Engineer: What surface does the nanobody cover on this ribosomal subunit interface protein from an unclassified Vibrio?

Analyst: A patch where helices, strands and loops meet, offering aromatic rings among polar side chains. Every structure and change in binding here is a computer prediction, not a measurement.

Engineer: The target sequence is: MKITSKNIEITPSMVELIEEKVAHINHYFPYVESSTCHIVYHASYGEFDVDLNVHVEQQSFFVKHSSISFHSAVIESFHALEHKLEKNKTKHSIKHQNHHVHTDTDTDTDTDTDTDTDTDTE

The starting nanobody, numbered sequentially like the target, is: QVQLQESGGGLEQPGGSLRLSCATSGVIDNLLAMGWYRQAPGKQRELVATFTSVGTADYADFVEGRFTISRDNAKNTVYLQMNGLRPEDTAVYYCHAPALDAFTLPQIDYWGQGTQVTVSS

Backbone model:
């Protein structure tokens, strides 16, 4: 995974945490082709932004989480990424097999940008 | 183990100037920033200015260009030059140095004991 930053120096320990999470993603989603991580520190309010972007099968998945804890910002961004990757995998499975798959019953026609992007989370 | 020591506070008249200093007693590993907060009686502590480890300075809106944060070439000292002082700048000023702890996480916050700034009316 390529790691870039703004307003913060990337340390070996930051890399180690991020690469641990990347290894988990690559284990469960071996078809991820490329991934980037961009970290921004906002000293005026003490927060870290962790932005992840991955490419899978000609698609891009982007997540962003912010926290006052670097560790939490990383963990929550990777959880959101895993959720998006699982949702994409489930949609693909539903579309090909025509079985009742229970995670998100949306079909591909529900690609309204609203619903796909994000609402989420907290 | 690491301590922050403020100095340079005191009594000044409106429109006057003070220069606050903050020295560290040692090296802070994984330092994110150094900066200044202030707390007036009965109020919450608020950010005044911050200076990231990569050299980006940022200021609270109430500073209005009157204060300047800087580091000296000795590397372990940060300054706050305070010009155009107003009675509402009266507070205890605290040096702050957030750092990342050795990977388990949350930020470790180093704070000084504070220096009093009083601007008479």

Where does it touch?

Analyst: CDR1's Leu32 rests against the target's Ile8, Tyr41 and Phe48, and CDR3's Leu100 also meets Phe48. In CDR2, Thr50 touches target Ala43 and Val54 touches Asn7 and Ile8, while Thr56 and Asp58 hydrogen-bond to Asn7 and Ser44 respectively. Framework Leu47 also meets Ser44. Each candidate is compared with its parent, the best design so far.

Engineer: How does Thr50Ser+Leu100Ala fare?

Analyst: It ranks far worse, with no reliable binding pose. Both replacements remove carbon, from CDR2 against target Ala43 and from CDR3 against Phe48. Lost packing is a plausible cause, though neither can be blamed separately.

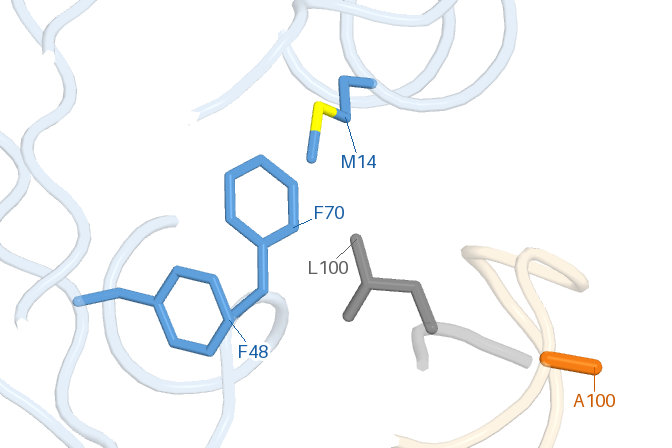
Leu100Ala overlaid on the parent's pose near target Met14, Phe48 and Phe70, with the old side chain gray, the new orange and target residues blue. These views use one predicted model apiece and draw its polar contacts as dashes; the description keeps to bonds found in a majority of the models.

Engineer: What about Asp58Glu+Phe103Gly?

Analyst: That ranks better and becomes the parent. Asp58 hydrogen-bonds to target Ser44, and the longer glutamate reaches that residue's backbone. In CDR3, Phe103 only grazes target Ser13, and glycine makes no lasting contact. Dropping a little-used ring may let the loop settle, but either replacement could be responsible.

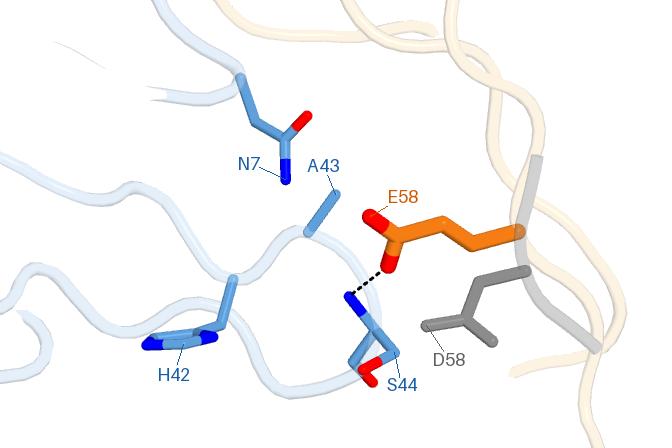
Asp58Glu beside target Asn7, His42, Ala43 and Ser44.

Engineer: And Leu32Phe+Ala102Gly?

Analyst: This candidate ranks far worse and cannot be placed with confidence. A rigid ring may not fit where leucine nestles among target Ile8, Tyr41 and Phe48. Ala102 only brushes target Ser13, but another glycine could also make CDR3 too flexible.

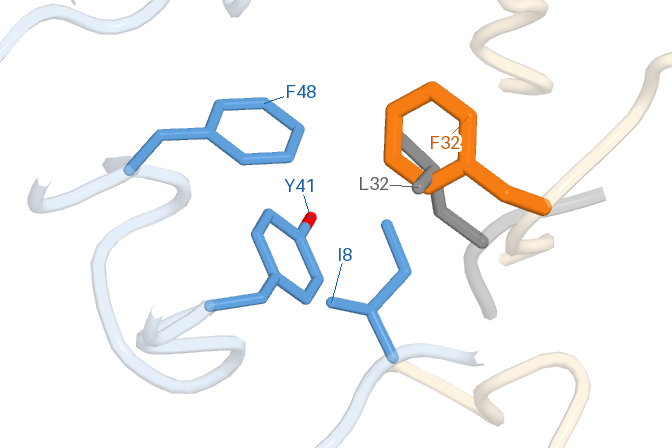
Leu32Phe beside target Ile8, Tyr41 and Phe48.

Engineer: What happens with Thr52Ser+Glu58Arg, both in CDR2?

Analyst: Far worse is the ranking, and no dependable pose emerges. Serine trims a threonine that lightly touches target Asn7 and Ala43. Arginine reverses the charge at 58 and cannot accept a hydrogen bond as glutamate does, which may disrupt the link to Ser44.

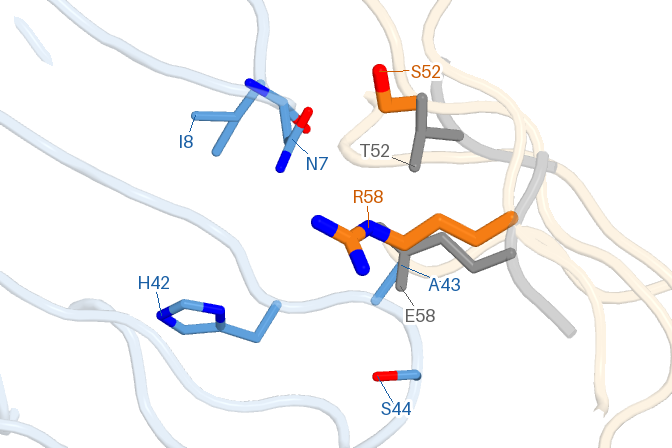
Thr52Ser+Glu58Arg near target Asn7, Ala43 and Ser44.

Engineer: How about Ala102Glu+Pro106Glu in CDR3?

Analyst: The pair ranks better and is carried forward. Position 102 goes from skimming target Ser13 to hydrogen-bonding with it through the binder's backbone. Neither residue at 106 holds a steady contact, and Val54 loses its contact with target Glu9. The new bond may help, as may freeing the loop from proline.

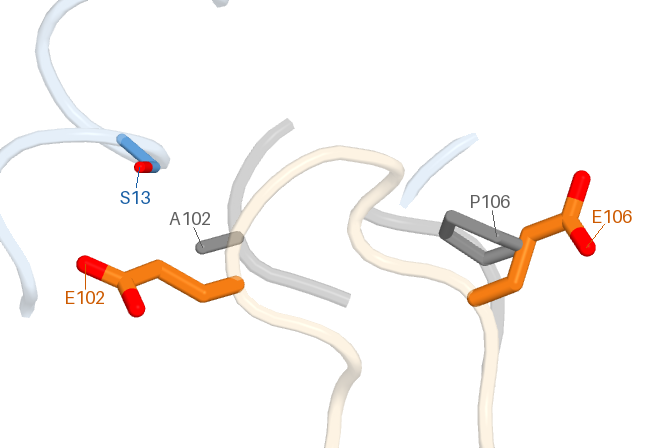
Ala102Glu+Pro106Glu with target Ser13.

Engineer: Where does Leu32Trp+Thr52Met land?

Analyst: It ranks far worse than the parent, without a trustworthy pose. Tryptophan brings much more bulk to the site between target Ile8, Tyr41 and Phe48, and methionine puts a longer, nonpolar chain near Asn7 and Ala43. Crowding at either is conceivable.

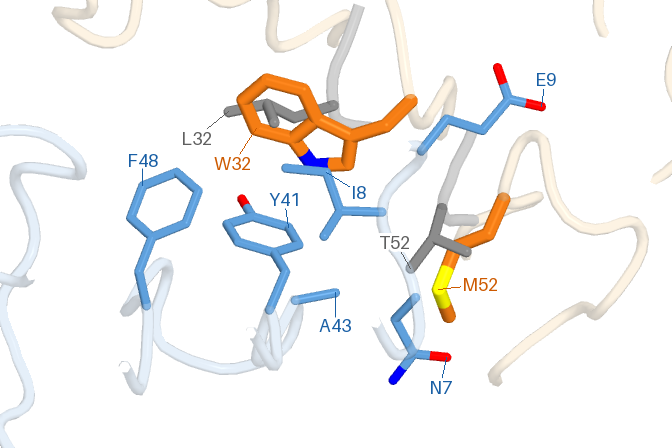
Leu32Trp+Thr52Met near target Asn7, Ile8, Tyr41, Ala43 and Phe48.

Engineer: And Glu102His+Leu105Ser?

Analyst: These rank far worse, leaving the pose uncertain. In the parent, CDR3's Leu105 lies against Ser13, Met14, Leu17 and Phe70 on the target's helices. Small, polar serine probably cannot cover that largely greasy surface. Histidine meanwhile replaces the glutamate whose backbone bonds to Ser13.

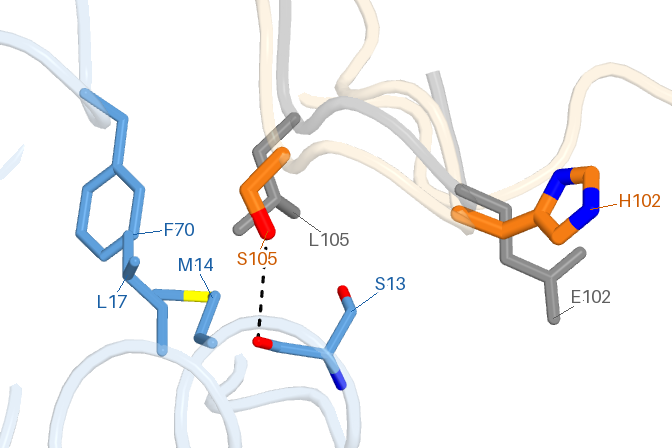
Glu102His+Leu105Ser near target Ser13, Met14, Leu17 and Phe70.

Engineer: What does Leu100Phe do?

Analyst: It ranks better, giving a new parent. Leucine here touches target Phe48 and Phe70, and phenylalanine keeps both while reaching Met14. Its broad ring appears to suit these aromatic and sulfur-containing neighbours, and this single replacement earns the credit.

Other binder contacts shift too. Leu105 leaves Met14 and Phe70 for His71, adding a hydrogen bond between their backbones. Glu102 now rests against Thr11, while Glu58 loses its packing against Ser44.

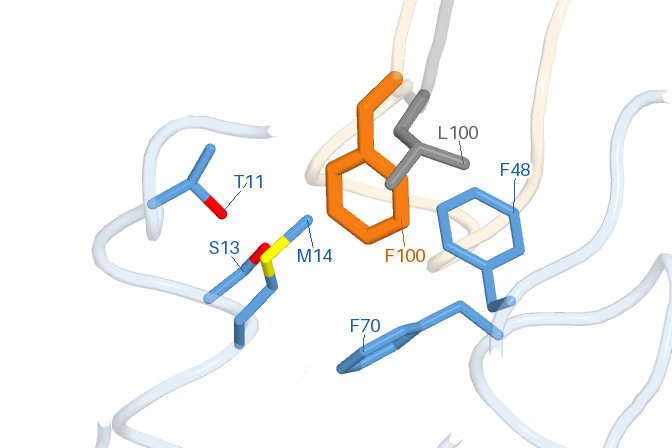
Leu100Phe among target Met14, Phe48 and Phe70.

Engineer: What of Glu102Met+Gln107Ser?

Analyst: The ranking is worse. By now Glu102 hydrogen-bonds to target Thr11 and Ser13, including Ser13's backbone. Methionine keeps the packing but none of those bonds. Further along CDR3, Gln107 bonds to target Tyr41, whereas the shorter serine merely grazes Ile68. Both losses suggest these sites favor polar groups with enough reach.

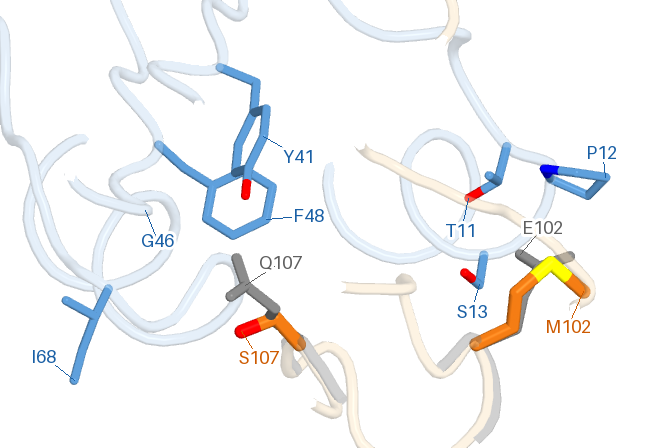
Glu102Met+Gln107Ser near target Thr11, Ser13, Tyr41 and Ile68.

Engineer: How does Leu32Ala+Val54Asn compare?

Analyst: It ranks far worse, and the prediction finds no convincing pose. Alanine gives up most of the side chain that meets target Ile8, Tyr41 and Phe48, while asparagine makes the contact with Asn7 and Ile8 polar. Together they probably strip Ile8 of hydrophobic cover.

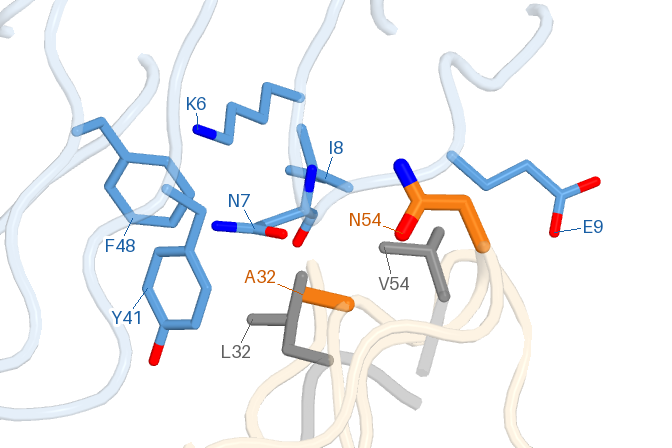
Leu32Ala+Val54Asn near target Asn7, Ile8, Tyr41 and Phe48.

Engineer: And Asn30Ser+Leu32Phe, in CDR1?

Analyst: This ranks far worse, with no secure placement. Serine shortens a residue that leans on target Thr11, and phenylalanine again displaces the leucine beside Ile8, Tyr41 and Phe48. Larger and smaller residues at 32 all accompany steep falls, suggesting a close fit, although that position never changes alone.

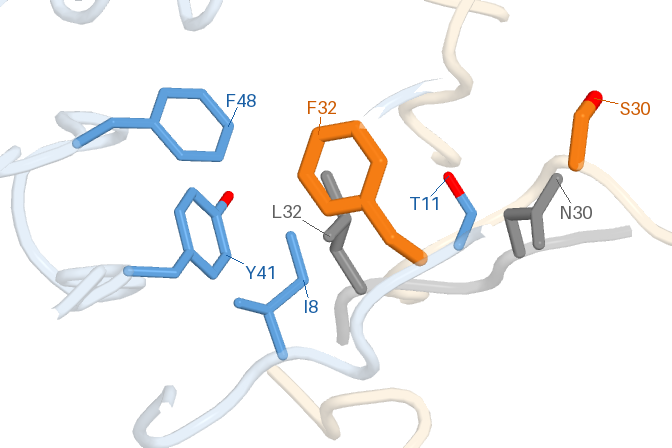
Asn30Ser+Leu32Phe beside target Ile8, Thr11, Tyr41 and Phe48.

Engineer: What comes of Phe100Ile+Leu105Trp?

Analyst: It ranks worse than the parent. Isoleucine keeps target Phe48 and Phe70 but loses Met14. Tryptophan adds Met14 and Phe70 to the contacts at 105, yet loses the backbone bond with His71. Glu102's bond to the Ser13 backbone goes, as does Glu106's hold on target Ser69. Val54 and Thr56 gain packing on Glu9 and Asn7, but that seems not to repay the losses in CDR3.

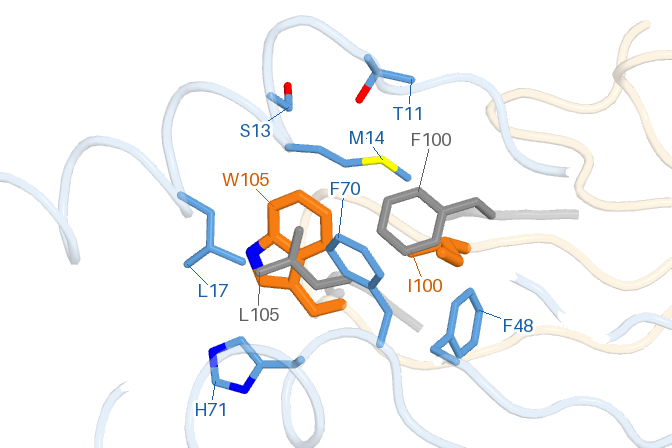
Phe100Ile+Leu105Trp near target Met14, Leu17, Phe48, Phe70 and His71.

Engineer: And Phe100Gln+Leu105Phe?

Analyst: That combination ranks far worse. Polar glutamine hardly reaches target Met14, Phe48 and Phe70. Phenylalanine at 105 spreads across the helices as tryptophan does, likewise without the His71 backbone bond, and the same CDR2 contacts appear. Glu102 loses Thr11 and its bond to the Ser13 backbone. A ring at 105 apparently cannot stand in for one at 100.

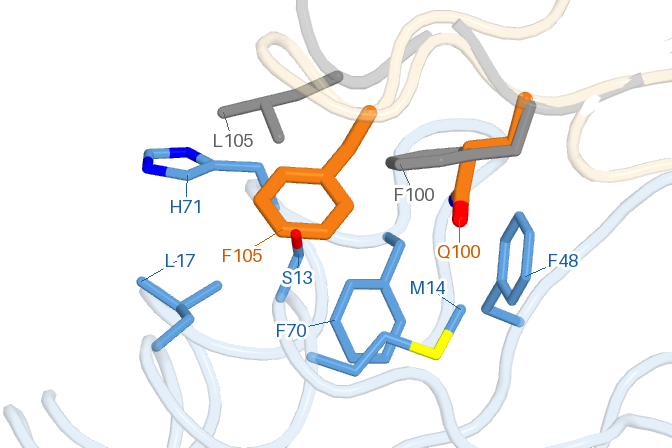
Phe100Gln+Leu105Phe, with the parent overlaid on the new pose, near target Met14, Phe48, Phe70 and His71.

Engineer: How does Glu58Asp+Asp109His do?

Analyst: It ranks better and takes over as parent. The restored aspartate only brushes target Ser44, giving up glutamate's hydrogen bonds, and CDR3's position 109 has no stable contact before or after. Those contacts don't explain the gain. The effect may be indirect, since Gln107 now lies against target Tyr41 and Phe48 and bonds to the Gly46 backbone.

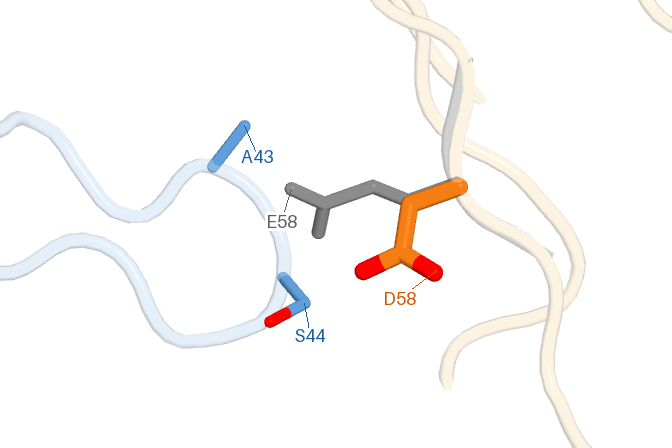
Glu58Asp beside target Ala43 and Ser44.

Engineer: What about Glu102Tyr+Leu105Thr?

Analyst: The candidate ranks far worse. Tyrosine rests on target Thr11 and Ser13 without glutamate's hydrogen bonds. Threonine only skims Phe70 and His71, losing leucine's packing on Ser13 and Leu17 and its backbone bond with His71. Leu32 also slips off Phe48. CDR3 seems to lose polar and hydrophobic anchors together.

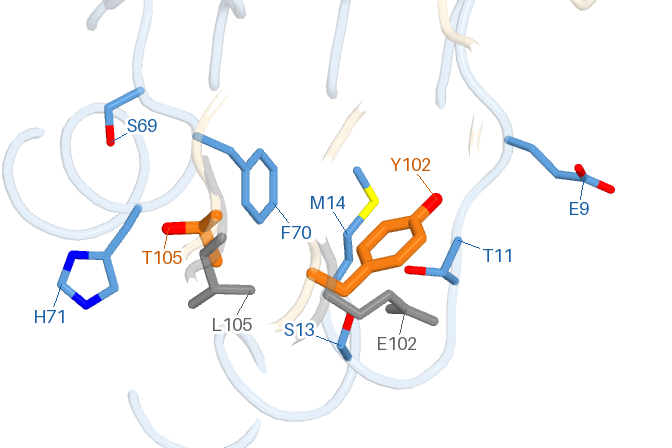
Glu102Tyr+Leu105Thr near target Thr11, Ser13, Phe70 and His71.

Engineer: Which design is best overall?

Analyst: The one carrying Leu100Phe+Ala102Glu+Phe103Gly+Pro106Glu+Asp109His, with position 58 back at aspartate. It ranks far better than the start, and its predicted interface is confident.

Its sequence is: QVQLQESGGGLEQPGGSLRLSCATSGVIDNLLAMGWYRQAPGKQRELVATFTSVGTADYADFVEGRFTISRDNAKNTVYLQMNGLRPEDTAVYYCHAPAFDEGTLEQIHYWGQGTQVTVSS

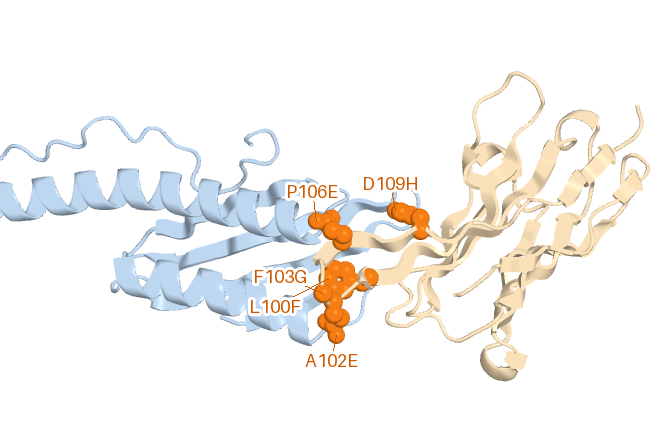
The final complex, with the target pale blue, the binder pale orange and side chains differing from the start as orange spheres.

Engineer: So what does this target want from a binder?

Analyst: The predictions favor well-fitted hydrophobic side chains bordered by hydrogen bonds. The clearest evidence supports phenylalanine at binder position 100, against target Met14, Phe48 and Phe70. Paired replacements suggest keeping leucine at 32, against Ile8, Tyr41 and Phe48, and at 105, against Ser13, Leu17 and His71, where its backbone also bonds.

Around them, the favored design has Glu102 bonding to target Thr11 and Ser13, Glu106 to Ser69, and Gln107 to Tyr41 and the backbones of Gly46 and Ile68. Its CDR2 keeps compact residues, with Thr50 on Ala43 and Thr52, Val54 and Thr56 around Asn7. Hydrogen bonds from 58 to Ser44 appear dispensable.

The predictions discourage resizing 32, putting small or polar residues at 100 or 105, adding a ring at 105, and giving up the hydrogen bonds at 102 and 107, though each warning rests on replacements made in pairs.